# Side chain by side chain: fitting a minibinder to a sulfurtransferase

An arginine sits on a loop of our target, a bacterial rhodanese-related sulfurtransferase, offering both a positive charge and a long side chain to lean against. The site also takes in a strand and several helical segments, mixing small nonpolar residues with charged ones.

Target sequence: MKSISRDDLKQMNETEHEDFVLINVLPRNAFNREHIRTSINVPVEEPSFLEQVEAVAGSKDRKLVVYCANFDCDASPKAAKKLEDAGFTEVYDYEGGTEDWFSRKRAA

The binder has 65 residues and meets the site with two helices.

Starting binder sequence: NNLSERERERIREERELRYYRRKIKETFMKYLYYKYEVGDPKLAEFFKSVTGKYKNDFLEAKKLQ

Predicted starting complex, target first:
Amino acid sequence: MKSISRDDLKQMNETEHEDFVLINVLPRNAFNREHIRTSINVPVEEPSFLEQVEAVAGSKDRKLVVYCANFDCDASPKAAKKLEDAGFTEVYDYEGGTEDWFSRKRAA
Amino acid sequence: NNLSERERERIREERELRYYRRKIKETFMKYLYYKYEVGDPKLAEFFKSVTGKYKNDFLEAKKLQ
């Protein structure tokens, strides 16, 4: 399983919007409260999780970045494993999640 | 205060709006595909929801300009 940092994700967002999908894997109510704006919501516990991700990706070779709330959140590593086990070849876990993304006071 | 920083911010905002327009079109076409060609109501509702999310993102990004 591959991971990416906040800086890596920011760079991908700026230069490769068309080449990857950013996925928040939390329940919809958590997504609605706070999420990275360019992301979509596909909850990892959704029974059709793999079907929905494949449909939005269009290919199992599409770059995918999954994330959840913070470094202690298990949803995104679980999602990354499910996707890799299903044959997705370019899965990245943004382990820091929304907490890290919005923690601007440390990035002075 | 930095002109280069303001110019980069404008370019990012403009790119963001183009991204949302493209995503709205793409996901709406997938909605139509799954609804009318495939007949998969769960995937159709999923893409309807994703399209709606991108529409809201577009409107919010436009307000910040």
């Amino acid at each position: 399983m591959k991971s990416i940092s906040r800086d890596d994700l920011k760079q991908m967002n700026e230069t490769e919007h068309e080449d990857f999908v950013l996925i928040n894997v939390l329940p919809r109510n958590a997504f609605n409260r706070e999420h990275i704006r360019t992301s979509i919501n596909v909850p990892v516990e959704e029974p059709s999780f793999l079907e929905q991700v494949e449909a939005v990706a269009g290919s199992k070779d599409r770059k995918l970045v999954v994330y959840c709330a913070n470094f202690d959140c298990d949803a995104s590593p679980k999602a990354a494993k499910k996707l890799e086990d299903a044959g997705f070849t370019e899965v990245y876990d943004y382990e820091g999640g929304t907490e890290d993304w919005f923690s601007r006071k440390r990035a002075a | 205060n930095n002109l280069s920083e303001r110019e980069r911010e404008r370019i990012r905002e403009e790119r963001e709006l183009r991204y949302y327009r493209r995503k709205i079109k793409e996901t709406f076409m997938k909605y139509l595909y799954y609804k009318y060609e495939v007949g998969d109501p769960k995937l159709a509702e999923f893409f309807k929801s994703v399209t709606g999310k991108y529409k809201n993102d577009f409107l919010e990004a436009k307000k910040l300009q």

All structures and binding outcomes here come from computation, and none has been measured. Each step makes one or two mutations in the incumbent, the best design so far, and is judged against it.

## Step 1: Position 49

Under S to I at position 49, predicted affinity moves sharply downward. The serine, on the binder's second helix, only grazes target R28, and the isoleucine variant cannot be placed reliably on the target. A branched, greasy group may be a poor neighbor for that arginine. The starting design remains the incumbent.

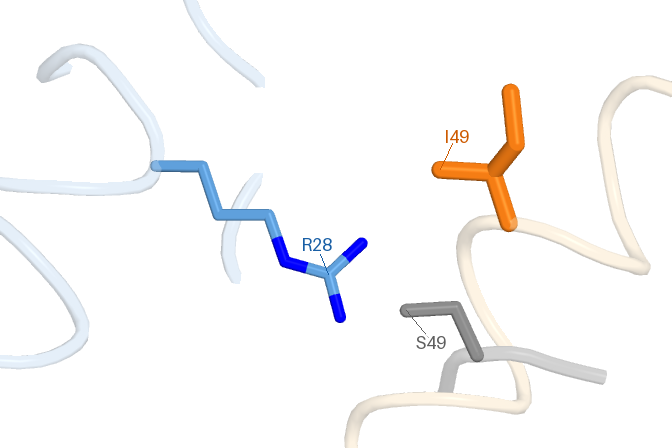
S to I at position 49 near target R28, overlaid on the earlier pose, with the old side chain gray, the new one orange and target residues blue. The close-ups each come from a single predicted structure, whose polar contacts are dashed; only those that persist from model to model count as bonds in the text.

## Step 2: Positions 43 and 57

Applied together, L to Q at position 43 and D to P at position 57 are predicted to be highly detrimental. Both sit on the second helix, where L43 rests against target Q52 and A55, and D57 against target R37. No dependable complex emerges. Proline may disrupt the helix, but either mutation could contribute, and both are dropped.

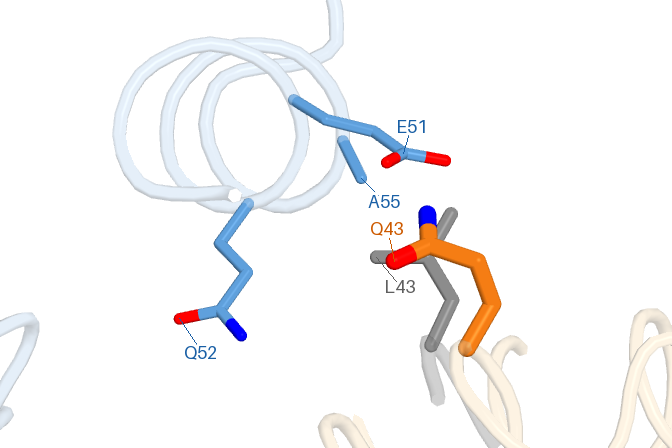
L to Q at position 43, overlaid on the earlier pose, with target E51, Q52 and A55.

## Step 3: Position 43

The variant with only L to Q at position 43 shows reduced predicted binding. Glutamine trades target Q52 and A55 for E51, while binder V50 picks up target I40. The patch seems to prefer a nonpolar partner, so leucine stays. This milder loss suggests that proline added to the damage in step 2.

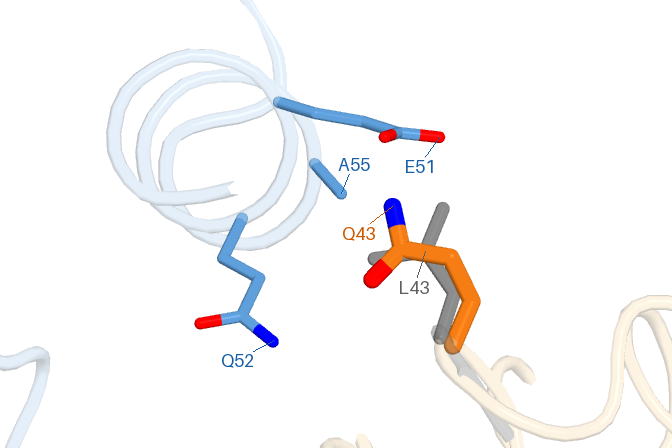
L to Q at position 43, with target E51, Q52 and A55.

## Step 4: Positions 15 and 46

As for R to E at position 15 with F to E at position 46, modelled binding suffers badly. Binder R15, on the first helix, hydrogen-bonds to the backbone of target E14 and touches H17. Binder F46, on the second, covers target V42, Q52 and V56. The variant has no trustworthy placement, perhaps because a charge is costly to bury against valines. Neither mutation is kept.

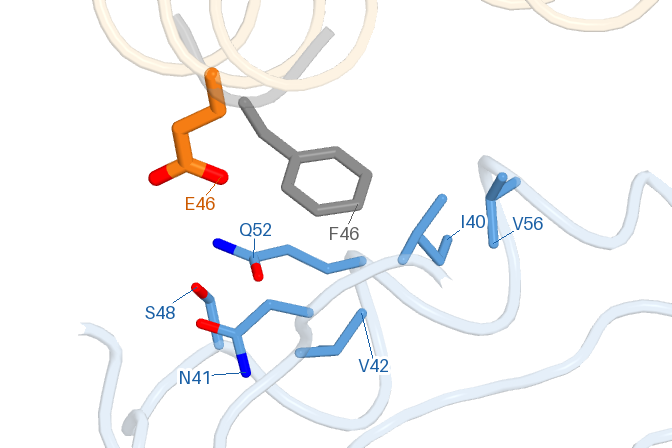
F to E at position 46, overlaid on the earlier pose, near target V42, Q52 and V56.

## Step 5: Positions 19 and 49

With Y to F at position 19 and S to D at position 49 introduced, predicted affinity rises. On the first helix, tyrosine lay against target H17, whereas phenylalanine just brushes target T38. Aspartate turns a glancing contact with target R28 into a salt bridge. That charge pairing is a plausible cause, though neither mutation is tested alone. Both enter the incumbent.

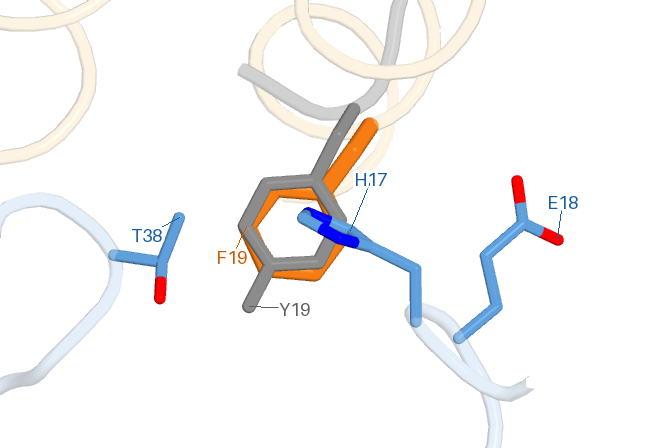
Y to F at position 19, with target H17, E18 and T38.

## Step 6: Position 15

The variant with R to N at position 15 is predicted to bind about as well as the incumbent. By now the arginine only skims target E14, and asparagine does the same, so there seems little to lose. Arginine stays.

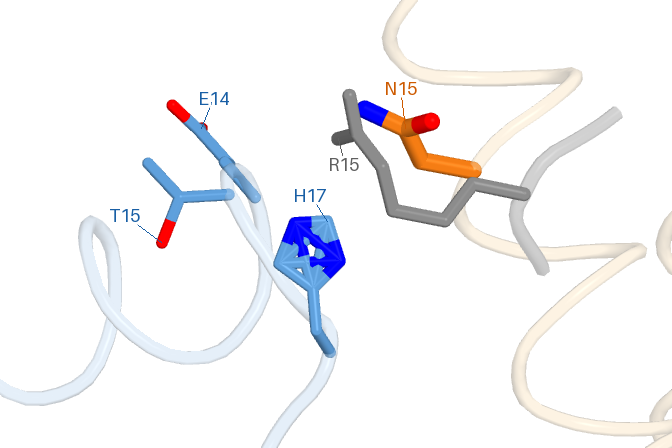
R to N at position 15, with target E14, T15 and H17.

## Step 7: Position 20

Under Y to L at position 20, computed affinity moves upward. Both side chains sit against target T38, but their first-helix neighbors gain contacts. Binder E16 reaches T38 too, and binder K23 forms a salt bridge with target D19 and a hydrogen bond to the backbone of target F20. The smaller leucine may let the helix settle closer. It is carried forward.

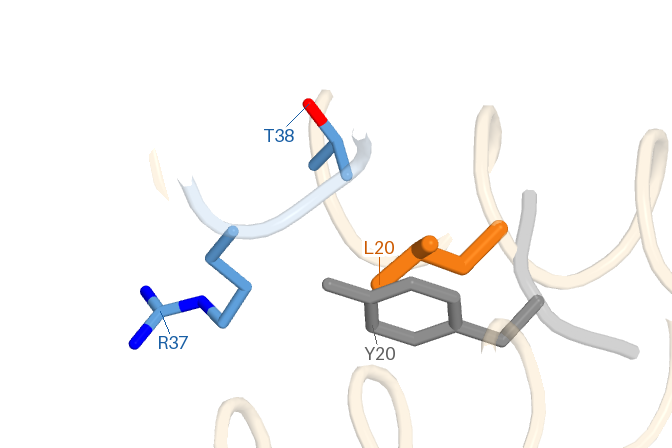
Y to L at position 20, with target R37 and T38.

## Step 8: Position 13

Applied to this binder, E to I at position 13 is predicted to be beneficial. Neither side chain keeps a lasting contact with the target, so the effect is presumably indirect. Further along the first helix, R22 gains a salt bridge with target E18. Target D19 loses both its bridge to binder K23 and an unfavorable closeness to binder E26. Isoleucine joins the incumbent.

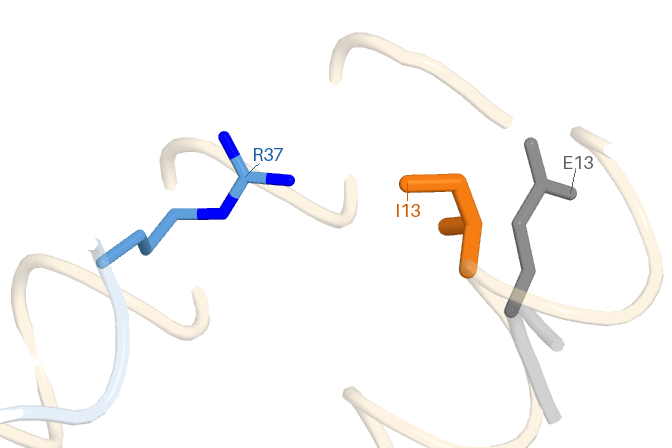
E to I at position 13, with target R37.

## Step 9: Positions 19 and 46

The variant with F to Q at position 19 and F to I at position 46 shows greatly reduced predicted binding. In the incumbent, F19 lies against target H17 and T38, and F46 spans target V42, Q52 and V56. Without the two rings, no convincing bound arrangement appears. Lost aromatic surface at either position could be responsible, and both phenylalanines stay.

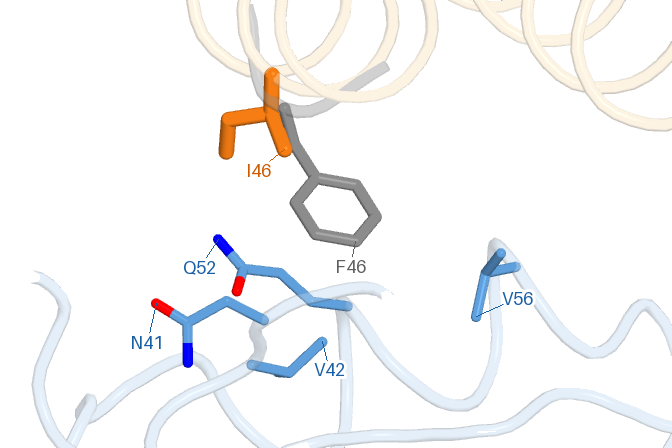
F to I at position 46, overlaid on the earlier pose, near target V42, Q52 and V56.

## Step 10: Positions 16 and 57

When it comes to E to D at position 16 with D to E at position 57, predicted binding suffers heavily. Both acids retain their contacts with target R37 and T38, including the salt bridge from position 16. Elsewhere, binder K53 loses target H35 and S39 and approaches the similarly charged target R28, while binder Y54 leaves target I40. Altered side-chain lengths may shift the second helix. The pair is discarded.

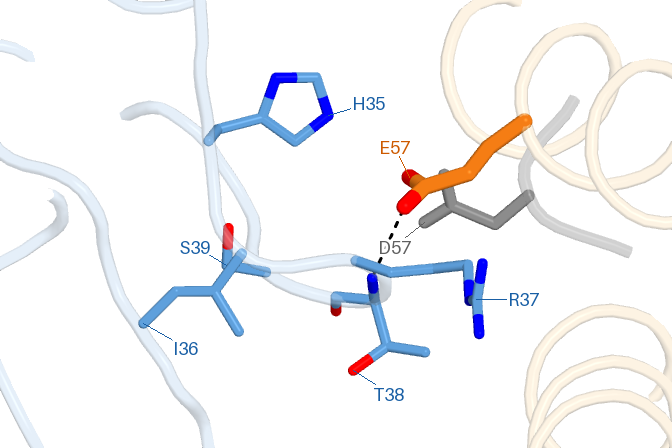
D to E at position 57, near target H35, R37 and T38.

## Step 11: Positions 16 and 57

With E to Q at position 16 and D to H at position 57 introduced, expected affinity falls steeply. Glutamine lets go of target R37 and T38. Histidine touches target R37 and hydrogen-bonds to H35, but lacks aspartate's bond to the T38 backbone. Binder K53 shifts as in step 10, and a new salt bridge from binder E60 to target R37 apparently cannot compensate. The incumbent stands.

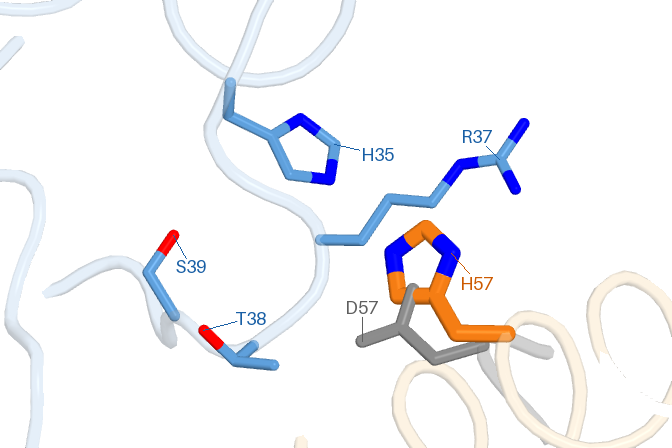
D to H at position 57, near target H35, R37 and T38.

## Step 12: Position 12

The variant with R to H at position 12 is, by prediction, about as good a binder as the incumbent. Either side chain makes only passing contact with target E14, suggesting that this first-helix position is peripheral. The mutation is not adopted.

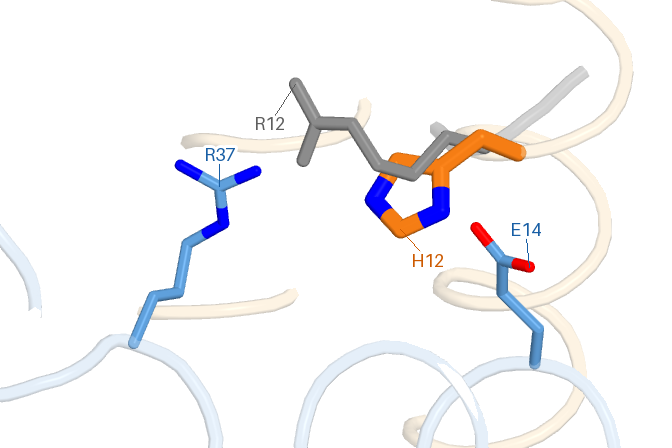
R to H at position 12, with target E14 and R37.

## Step 13: Positions 19 and 47

Under F to H at position 19 and F to I at position 47, modelled affinity drops a long way. Binder F19 normally meets target H17 and T38, while F47, on the second helix, covers target A55 and V56. The variant's placement is too uncertain to show which loss matters more. Both mutations are set aside.

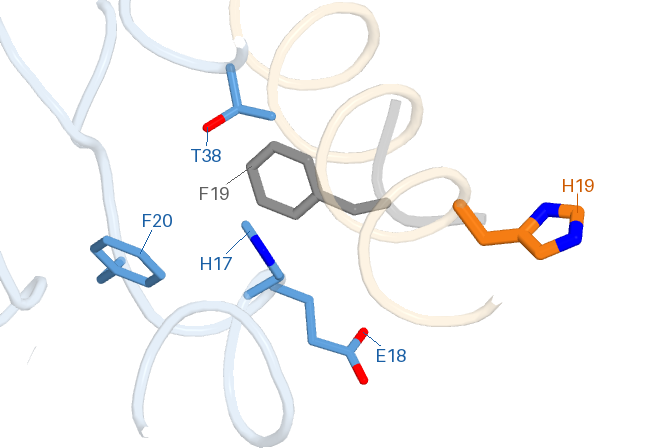
F to H at position 19, overlaid on the earlier pose, near target H17 and T38.

## Step 14: Position 29

Applied to this binder, M to L at position 29 is predicted to be roughly neutral. Neither residue at this first-helix position consistently reaches the target. Binder L43 slips off target A55 without evident cost, and methionine stays.

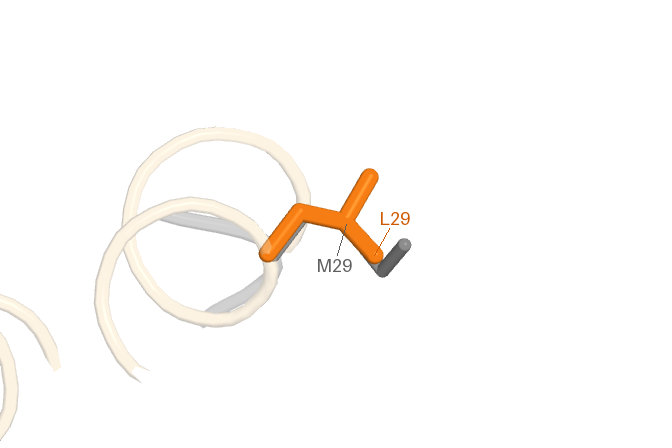
M to L at position 29, with no target residue close enough to draw.

## Step 15: Positions 43 and 49

The variant with L to V at position 43 and D to P at position 49 shows much weaker computed binding. Leucine nestles against target E51, Q52 and A55, whereas the shorter valine scarcely reaches E51 and A55. Proline gives up the salt bridge to target R28 and may distort the helix. Binder K30 also loses its hydrogen bond to the target's A55 backbone. The blame cannot be divided, and neither mutation is kept.

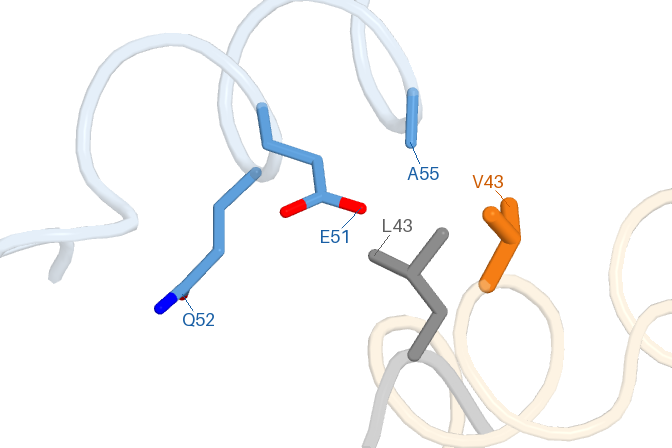
L to V at position 43, with target E51, Q52 and A55.

## Step 16: Positions 19 and 47

In the case of F to I at both positions 19 and 47, predicted binding suffers severely. The rings that met target H17 and T38, and A55 and V56, are gone, and no reliable complex results. Isoleucine is also hydrophobic, so size or shape probably matters for at least one position. The incumbent is unchanged.

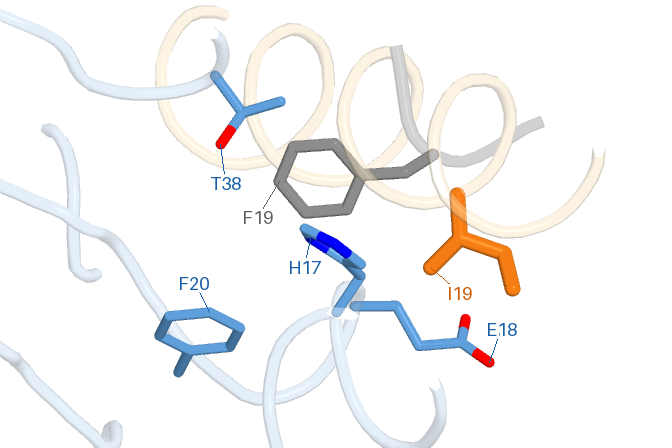
F to I at position 19, overlaid on the earlier pose, near target H17 and T38.

## Step 17: Position 47

With F to A at position 47 introduced, predicted affinity falls sharply. Alanine loses touch with target A55 and V56. The first helix gains some contacts but loses others, including those from F19 to target H17, R22 to target E18 and K30 to target A55. This single mutation points to the F47 ring as an anchor, and phenylalanine stays.

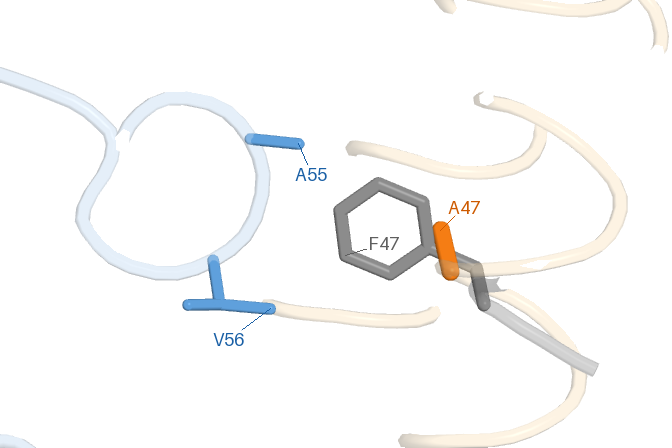
F to A at position 47, with target A55 and V56.

## Step 18: Positions 12 and 43

The variant with R to G at position 12 and L to M at position 43 is expected to bind about as well as the incumbent. Glycine sheds a faint contact with target E14, and binder R22 loses its bridge to target E18. Methionine, long and nonpolar, preserves leucine's contacts with target E51, Q52 and A55, which may explain the tolerance. Neither is carried forward.

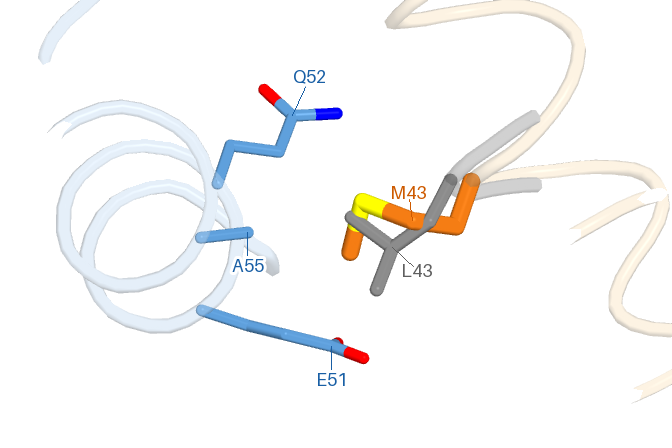
L to M at position 43, with target E51, Q52 and A55.

## Step 19: Positions 26 and 53

Under E to W at position 26 and K to Q at position 53, predicted affinity moves upward. On the first helix, tryptophan presses against target V56, which glutamate hardly reached. On the second, glutamine keeps target F31 but exchanges H35 and a backbone hydrogen bond at S39 for packing and a backbone bond at N41.

Binder Y54 gains target T38 and binder D57 hydrogen-bonds to target H35, although binder K30 loses its bonds to the target backbone. Added nonpolar burial and less positive charge near target R28 could each help, but their shares are unknown. Both mutations are kept.

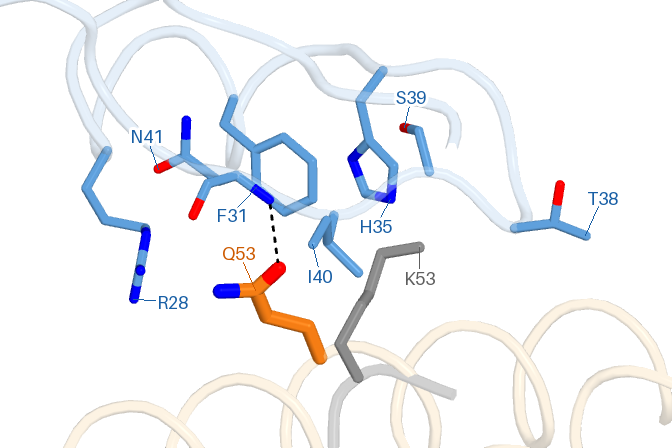
K to Q at position 53, near target R28, F31, H35, S39 and N41.

## What this target wants

The step 19 design ranks best overall, with far better predicted binding than the start. It carries the new residues I13, F19, L20, W26, D49 and Q53.

Final binder sequence: NNLSERERERIRIERELRFLRRKIKWTFMKYLYYKYEVGDPKLAEFFKDVTGQYKNDFLEAKKLQ

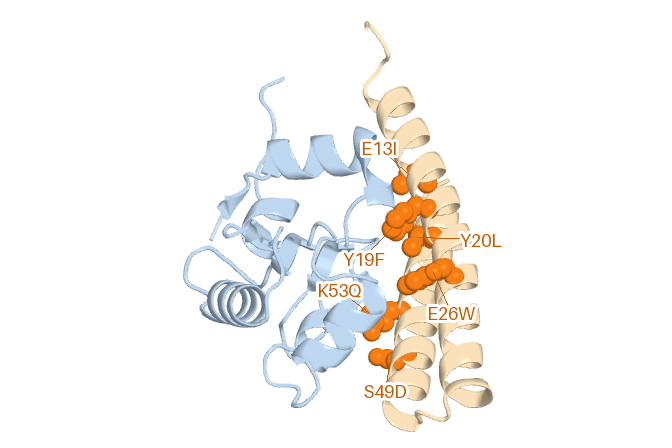
The final complex, with the target pale blue, the binder pale orange and side chains that differ from the start as orange spheres.

The predictions favor broad hydrophobic cover over target V42, A55 and V56. That means phenylalanine at binder position 47, probably at 46 too, and leucine or methionine at 43. Tryptophan at 26 extends this patch and is favored in combination with glutamine at 53.

They also favor acids facing the target's arginines: binder E16 and D57 at target R37, and binder D49 at target R28, though all were tested in paired mutations. Beside target T38, leucine beats tyrosine at position 20, and the best designs have phenylalanine at 19. Isoleucine at 13 helps without a steady contact, while positions 12, 15 and 29 tolerate the substitutions tried.

The changes to avoid, as modelled, are shrinking or charging the aromatic anchors, putting glutamine at 43 or isoleucine at 49, swapping or neutralizing the acid pair at 16 and 57, and probably placing proline in the second helix.